Interviewer: The target is a DUF3024 domain-containing protein from Bacillales. The site, formed by strands, loops and a helix, mixes greasy side chains with charged ones. How can a small binder cover the former while satisfying the latter?

The target sequence is MRVSVRLRHEIVGNQLTLAEERPTAKRNEWDRVDIVQFRLESQKWKVYAKIEDNKWSFVEVISPSEDFEQQLEWVEMDQEGLFWKS

The starting 87-residue minibinder is FARRKSFLSEEEILEEIEEYLEEIREFIERLRAGDPDITPQQAKAVYYFLKWALDQLKEESKDKKALEEAQKVRDEFKEALEEFLAQ

Predicted complex (target, then binder):
Amino acid sequence: MRVSVRLRHEIVGNQLTLAEERPTAKRNEWDRVDIVQFRLESQKWKVYAKIEDNKWSFVEVISPSEDFEQQLEWVEMDQEGLFWKS
Amino acid sequence: FARRKSFLSEEEILEEIEEYLEEIREFIERLRAGDPDITPQQAKAVYYFLKWALDQLKEESKDKKALEEAQKVRDEFKEALEEFLAQ
């Protein structure tokens, strides 16, 4: 499988969204695939994923934390397959 | 980057890296300008994400020049971040 991705980050208010852009089946077109959204609430990062209906859902297994590096490690491990969909 | 299963040429990989680095350079300029829409926590999070992304890219690229350029951008980010946080 030929996979080429472009990494994007966006900050909107209290939200940091990480996304990938992937080539479509059509030539010269790229789709954006949102991977994870971190929301800074009360000085803690809550982790959200797109699970259903193109909506961000809070990932309950990942406790809110001030430690962003810890939250990113959880997303990288992706034990439940919520972020890195292939 | 971590989930790629790619047959990309070295040139295509370098192009992806440079596009991401340009995004980061733009964020650095916002930090240095004191952009009021950026909080200290957000700036730190973007920096950690950059470090993580570069660690993934090291596994992909054997282009010494591209890796050196990416590390320079990371170092520039750290400097800008320190200046931003000192304000």

Designer: It needs to match both shape and polarity. Every structure and every change in binding here is predicted, not measured.

Interviewer: The first candidate changes the binder's glutamine 42 to valine and tryptophan 52 to arginine, both in its second helix.

Designer: The starting design has no reliable pose, so their old contacts are unknown. The candidate is predicted to bind better, and both edits are kept. Val42 rests on target Ile11, while Arg52 lies against target Leu72 and forms a salt bridge with Glu76. Either pairing could help anchor the helix.

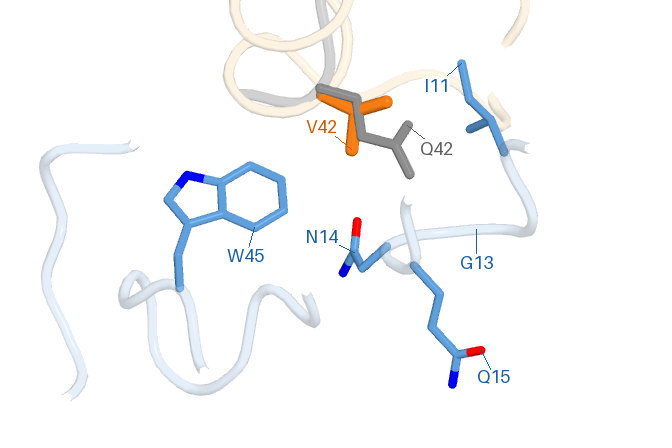
Glutamine 42 to valine near target Ile11 and Asn14, with the old side chain gray, the new one orange and target residues blue. Each close-up shows one of several predicted models, with close polar atoms joined by dashes; a bond that most other predictions lack is treated as absent in the text.

Interviewer: What about leucine 8 to threonine with threonine 39 to valine?

Designer: Both sit in loops: Leu8 grazes target Ser4, and Thr39 grazes target Asn14 and Leu40. Predicted affinity is essentially unchanged, so neither is kept. Thr8 has no lasting contact and Val39 meets target Gly13, apparently an unimportant exchange.

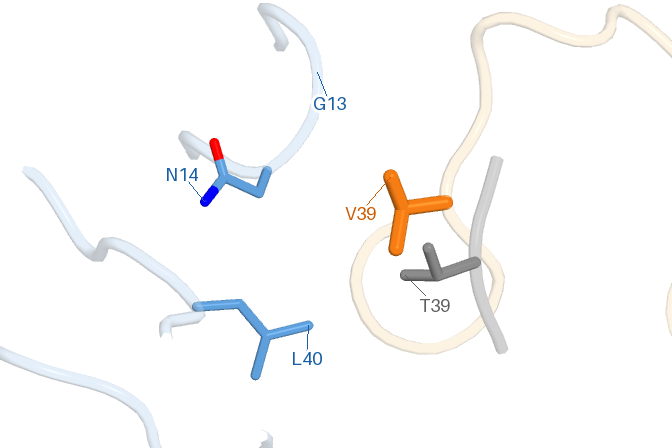
Threonine 39 to valine near target Gly13, Asn14 and Leu40.

Interviewer: Glutamate 12 to arginine and alanine 45 to tyrosine?

Designer: Glu12, in the first helix, makes no stable contact; Ala45, in the second, nestles against target Trp45 and Phe68. This is predicted to bind far worse, with no dependable pose. Tyrosine probably overfills the alanine's space, though the arginine may contribute.

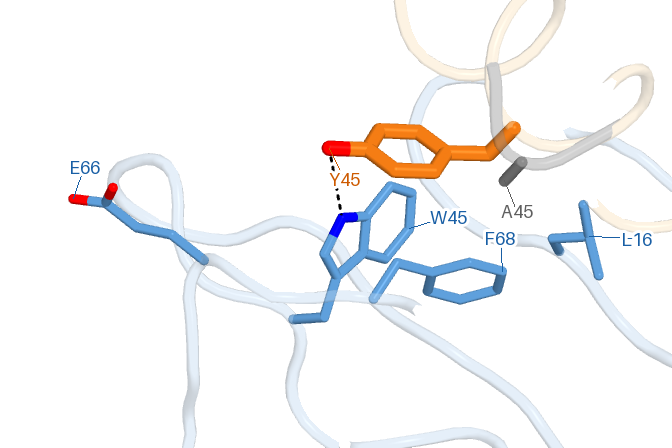
Alanine 45 to tyrosine near target Trp45 and Phe68.

Interviewer: Arginine 4 to lysine, glutamate 12 to aspartate and glutamate 60 to glutamine?

Designer: Loop residue Arg4 sits near a like charge, target Arg22, and neither glutamate holds the target. The edits are expected to make little difference. Asp12 brushes target Arg2 and the other two touch nothing consistently, so there seems little to gain.

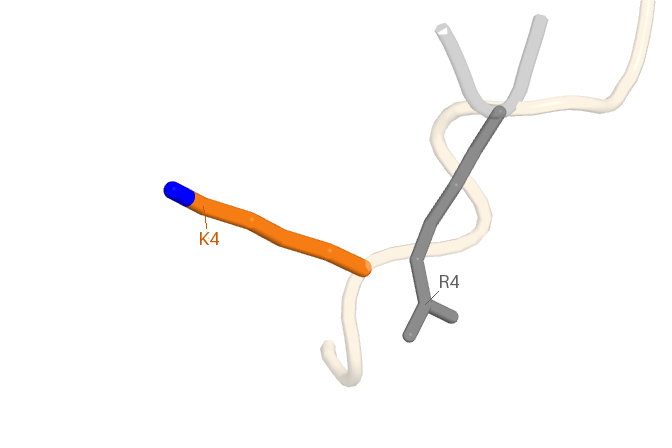
Arginine 4 to lysine, with the old binder overlaid on the new pose and no target residue in range.

Interviewer: Glutamine 56 to methionine, alone?

Designer: Gln56, in the second helix, has no regular partner in this pose. Predicted binding stays level. Methionine finds no partner either, so its greasy side chain presumably goes unused.

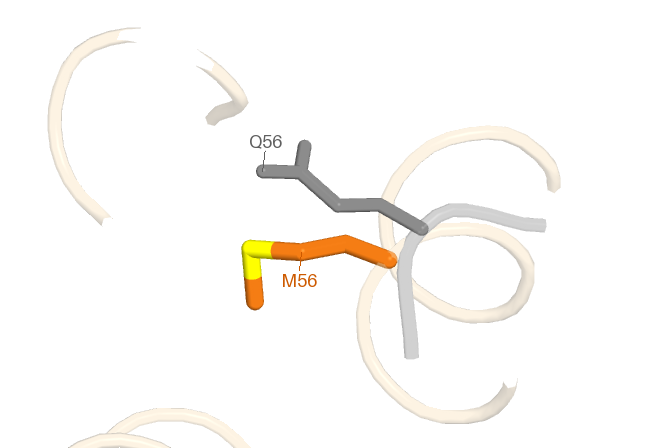
Glutamine 56 to methionine, with the old binder overlaid on the new pose and no target residue nearby.

Interviewer: Phenylalanine 49 to tyrosine?

Designer: Phe49, in the second helix, lies against target Leu16, Phe38, Phe68 and Leu72. Predicted affinity rises sharply, making this the best design so far. The pose shifts, and Tyr49 contacts target Leu7, His9, Leu18 and Leu72, hydrogen bonding to His9. The added hydroxyl is the only edit, and probably lets one residue satisfy the histidine while its ring covers leucines. Neighbors adjust too: binder Tyr20 moves from target His9 to Leu7.

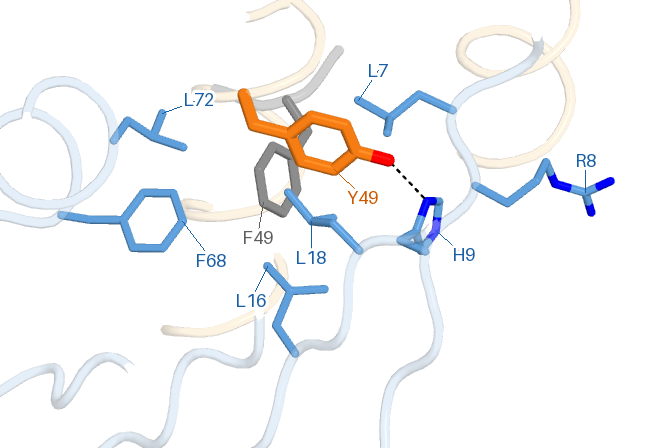
Phenylalanine 49 to tyrosine among target Leu7, His9, Leu18 and Leu72.

Interviewer: Isoleucine 24 to threonine?

Designer: Ile24, in the first helix, does not engage the target. The prediction hardly moves, and the edit is dropped. Thr24 also stays clear, suggesting this position matters little to the interface.

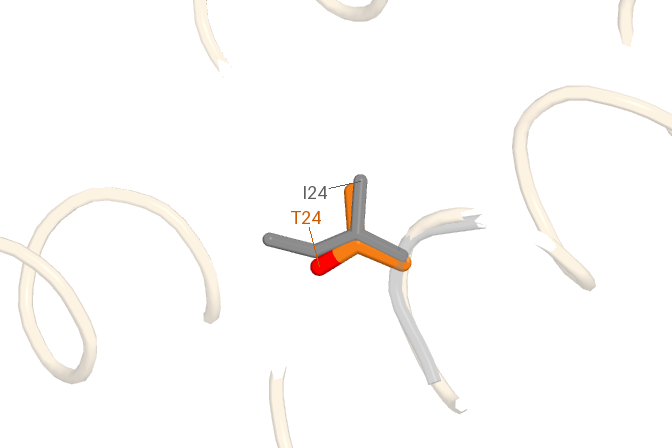
Isoleucine 24 to threonine, with no target residue close enough to draw.

Interviewer: Phenylalanine 27 to leucine, tyrosine 49 to threonine and arginine 52 to tyrosine?

Designer: Phe27, in the first helix, covers target His9 and Ile11. Tyr49 holds the target's histidine and leucines, and Arg52 pairs with target Glu76. Together the edits are expected to hurt. Leu27 loses target Ile11, and Tyr52 touches target Leu72 and Glu76 without a salt bridge. Thr49 still hydrogen bonds to target His9 but misses Leu7. That bond alone is apparently not enough, though the blame cannot be divided.

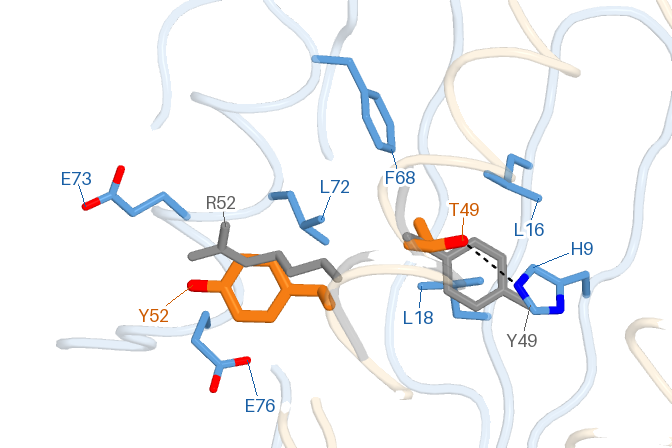
Tyrosine 49 to threonine and arginine 52 to tyrosine near target His9, Leu72 and Glu76.

Interviewer: Arginine 4 to histidine, leucine 8 to methionine and phenylalanine 27 to tyrosine?

Designer: In the current pose Arg4 pairs with target Glu20, Leu8 is free, and Phe27 covers target His9 and Ile11. The candidate is predicted to bind about equally well. The pose shifts, with His4 meeting target Val5, Leu7 and Trp84 and hydrogen bonding to Glu20. Met8 stays free and Tyr27 loses its hold, so gains and losses may cancel.

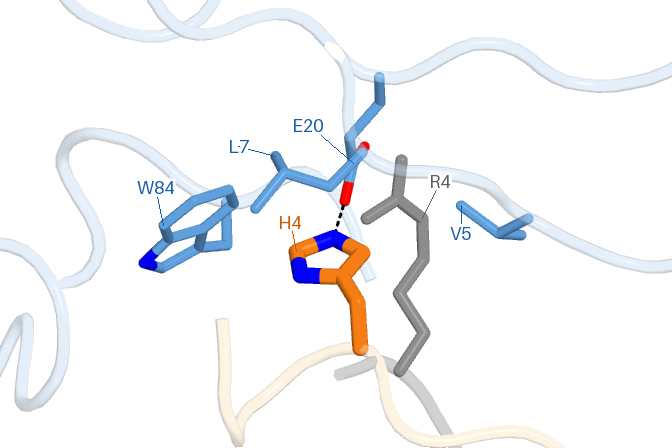
Arginine 4 to histidine near target Val5, Leu7, Glu20 and Trp84, with the old binder overlaid on the new pose.

Interviewer: Tyrosine 20 to tryptophan and valine 46 to methionine?

Designer: Tyr20, in the first helix, leans on target Leu7; Val46, in the second, on target His9 and Leu16. Predicted affinity falls. Both replacements keep those partners, but binder Tyr49 loses its contact and hydrogen bond with target His9. The extra bulk may disturb that pairing.

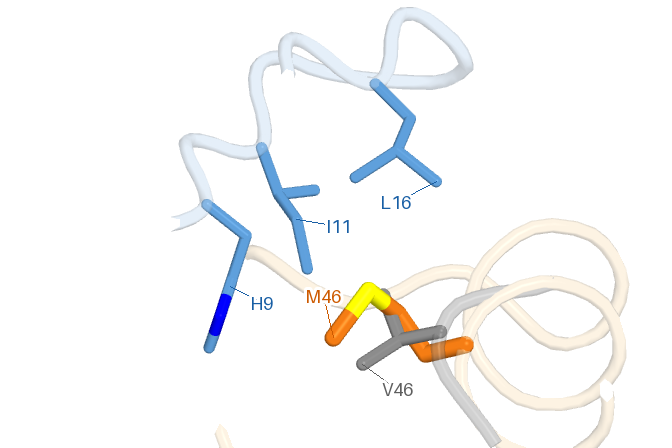
Valine 46 to methionine near target His9, Ile11 and Leu16.

Interviewer: Glutamate 23 to tyrosine, glutamate 26 to tryptophan and valine 42 to threonine?

Designer: Both first-helix glutamates form salt bridges with target Arg8, and Glu23 also hydrogen bonds to target His9. Val42 touches target Ile11 and Asn14. The combination is expected to hurt badly. In a shifted pose, Tyr23 lies on target His9 and Ile11, Trp26 finds nothing, and Thr42 hydrogen bonds to target Asn14 but leaves Ile11. Losing both charge pairs and the valine's greasy contact could explain it.

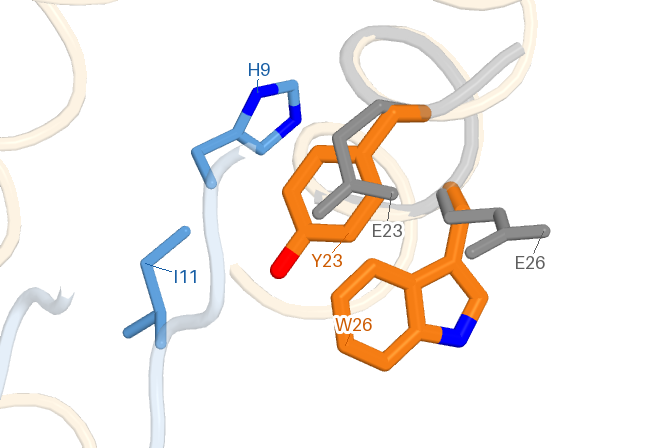
Glutamate 23 to tyrosine and glutamate 26 to tryptophan near target His9 and Ile11, with the old binder overlaid on the new pose.

Interviewer: Glutamine 41 to glutamate and tyrosine 49 to asparagine?

Designer: Gln41, in the second helix, rests on target Leu40, and Tyr49 spans target His9 and the leucines. Predicted affinity drops steeply, and no credible pose remains. Small, polar asparagine is probably a poor cover for leucines, though the new charge could also matter.

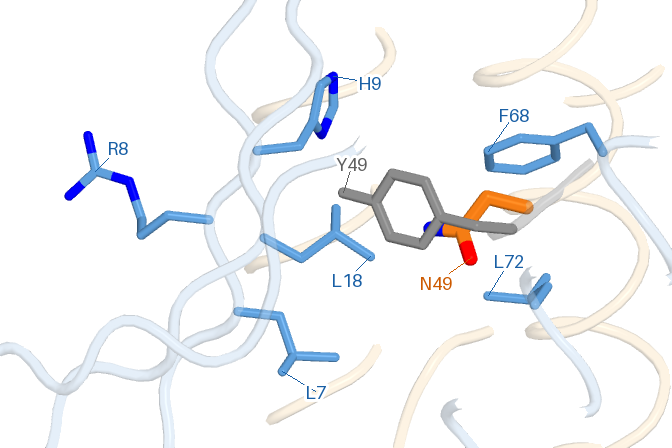
Tyrosine 49 to asparagine near target Leu7, His9, Leu18 and Leu72.

Interviewer: Glutamate 22 to alanine?

Designer: Glu22, in the first helix, has no consistent target partner. The edit is expected to be neutral. Alanine has none either, so this charge looks dispensable.

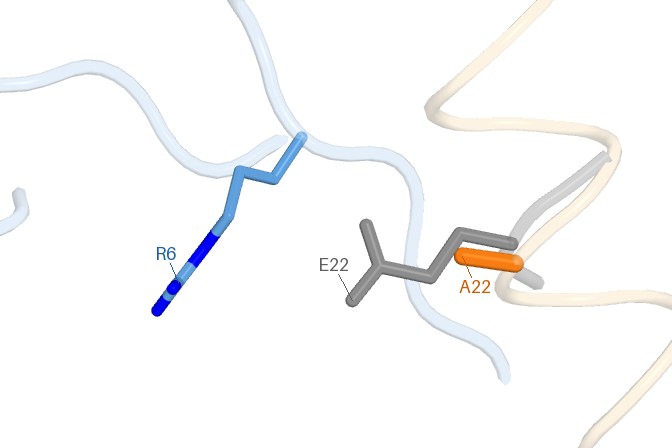
Glutamate 22 to alanine near target Arg6.

Interviewer: Glutamate 15 to tyrosine, tyrosine 48 to asparagine and arginine 52 to serine?

Designer: Glu15, in the first helix, skims target Ser4. In the second, Tyr48 lies against target Glu69 and Arg52 pairs with target Glu76. This candidate is predicted to bind worse. Tyr15 reaches target Arg2 and Ser4, and Asn48 keeps target Glu69, but Ser52 touches nothing. The missing salt bridge is a plausible cost, as is the loss of binder Tyr49's hydrogen bond.

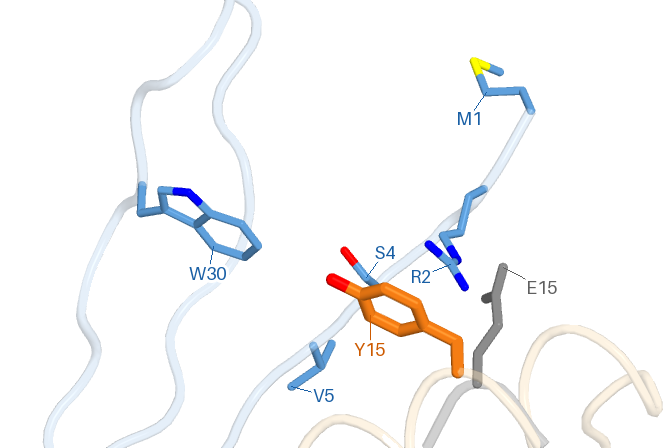
Glutamate 15 to tyrosine near target Arg2 and Ser4.

Interviewer: Arginine 4 to lysine, glutamate 22 to asparagine and tyrosine 49 to histidine?

Designer: Arg4 pairs with target Glu20, Glu22 is free, and Tyr49 joins target His9 to the leucines. Predicted affinity falls a long way. Lys4 and Asn22 lack partners, and His49 retains only target Leu72. Since other edits at binder positions 4 and 22 are tolerated, the smaller, more polar ring is the likeliest cause.

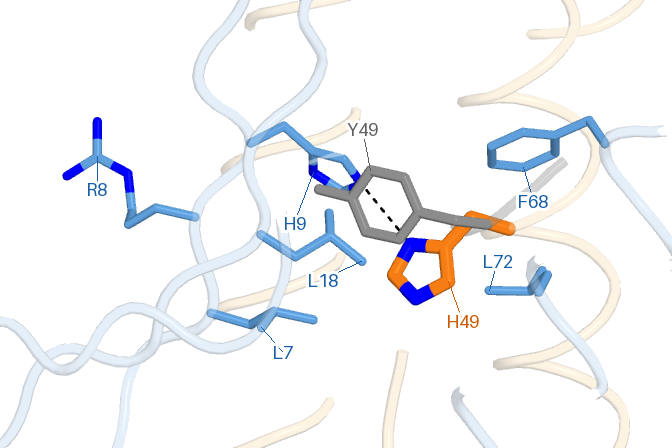
Tyrosine 49 to histidine near target Leu7, His9, Leu18 and Leu72.

Interviewer: Glutamate 23 to aspartate and alanine 45 to arginine?

Designer: Glu23 engages target Arg8 and His9, while Ala45 sits against target Trp45 and Phe68. The pair is predicted to bind much worse, leaving no trustworthy pose. Crowding at binder position 45 is again plausible, but shortening the glutamate may share the blame.

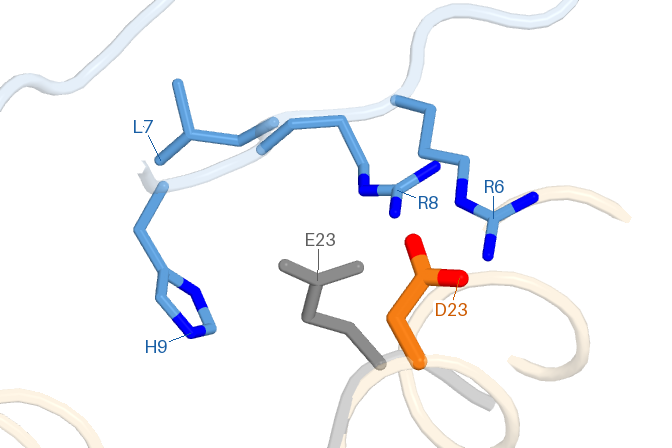
Glutamate 23 to aspartate near target Arg8 and His9, with the variant overlaid on the earlier design's pose.

Interviewer: Glutamate 23 to aspartate again, with tyrosine 49 to isoleucine?

Designer: Both original residues hydrogen bond to target His9, besides their arginine and leucine contacts. These edits are expected to hurt severely. Asp23 keeps the salt bridge to target Arg8, and Ile49 touches target Leu16, Leu18, Phe68 and Leu72, but neither reaches His9. Greasy contact seemingly cannot replace those bonds.

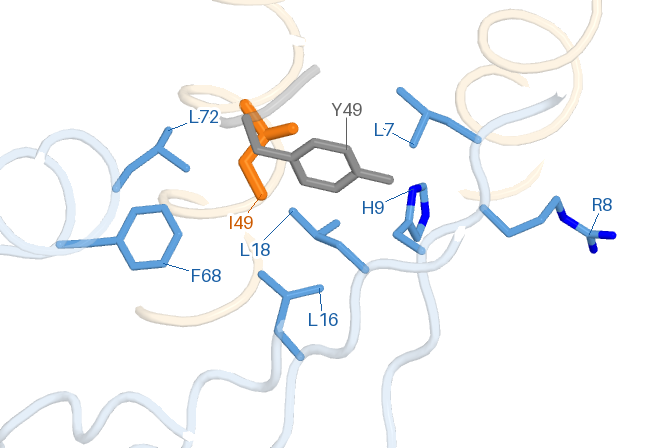
Tyrosine 49 to isoleucine among target His9, Leu16, Leu18, Phe68 and Leu72.

Interviewer: Glutamate 22 to isoleucine, glutamate 23 to asparagine and glutamine 56 to asparagine?

Designer: Glu22 is free, Glu23 holds target Arg8 and His9, and Gln56, in the current pose, hydrogen bonds to target Glu76. Predicted affinity rises, and all three edits enter the best design so far. Ile22 stays free and Asn56 only grazes target Glu76. Asn23 gives up the glutamate's contacts for a hydrogen bond to the backbone of target Leu7. An amide can donate hydrogen bonds where a carboxylate cannot, which may suit this strand, but its contribution is not isolated.

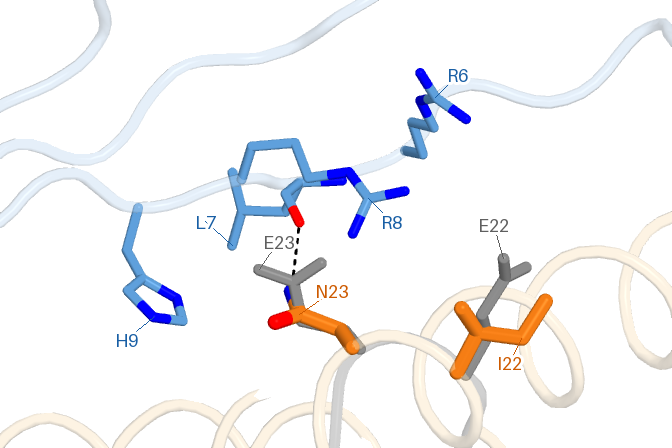
Glutamate 23 to asparagine and glutamate 22 to isoleucine near target Arg6, Leu7, Arg8 and His9.

Interviewer: Lysine 5 to tyrosine and valine 46 to tyrosine?

Designer: Loop residue Lys5 has no fixed partner, and Val46 touches target His9 and Leu16. The candidate is predicted to bind far worse. Tyr5 meets target Arg6 and Leu7, while Tyr46 touches target Ile11 and Leu16 and hydrogen bonds to the backbone of Gly13 and Gln15. However, the pose shifts, breaking binder Asn23's backbone bond and binder Glu19's salt bridge to target Arg6. The large rings probably win their contacts by displacing others.

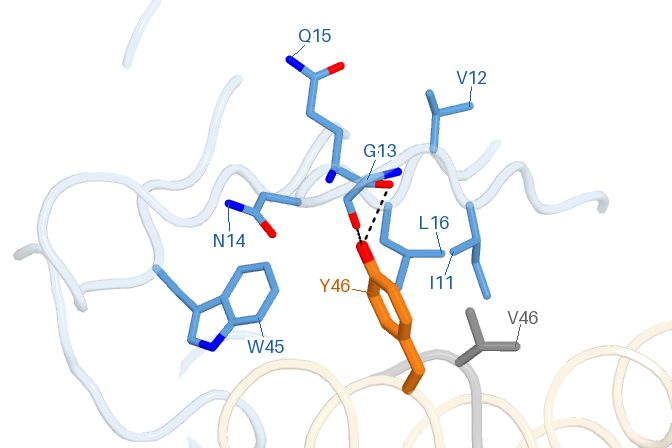
Valine 46 to tyrosine near target Ile11, Gly13, Gln15 and Leu16.

Interviewer: Which design comes out best overall?

Designer: The one carrying Ile22, Asn23, Val42, Tyr49, Arg52 and Asn56. It has a confidently modelled interface and is predicted to bind far better than the start.

Its sequence is FARRKSFLSEEEILEEIEEYLINIREFIERLRAGDPDITPQVAKAVYYYLKRALDNLKEESKDKKALEEAQKVRDEFKEALEEFLAQ

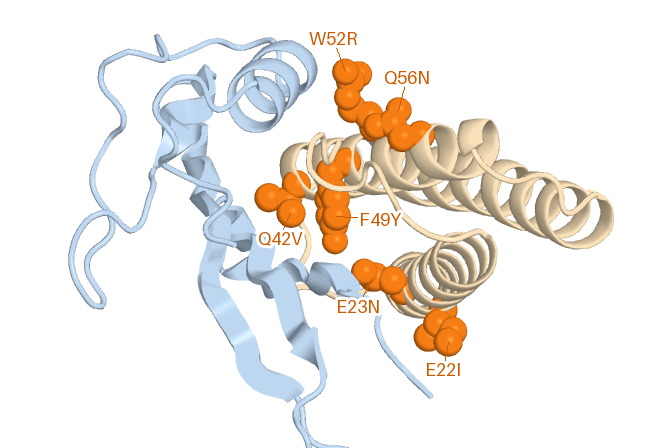
The final complex, with the target pale blue, the binder pale orange and side chains that differ from the start as orange spheres.

Interviewer: So what does this target want from a binder?

Designer: The predictions most clearly favor tyrosine at binder position 49, covering target Leu7, Leu18 and Leu72 while hydrogen bonding to His9. Nearby, they favor compact, nonpolar binder residues: Val42 on target Ile11, Ala45 against target Trp45 and Phe68, and Val46 on target His9 and Leu16. Binder Phe1, Tyr20 and Phe27 add aromatic cover over the target's leucines and Ile11.

Among polar contacts, the favored design pairs binder Arg52 with target Glu76, binder Glu19 and Glu26 with target Arg6 and Arg8, and binder Asn23 with the target's strand backbone. The evidence here is less direct, because these residues change only in combinations or not at all.

The predictions argue against bulk at binder positions 45 and 46, replacing Tyr49, or giving up the positive charge at 52, although those warnings also rest on combined edits. They favor adding contacts only where the existing fit survives.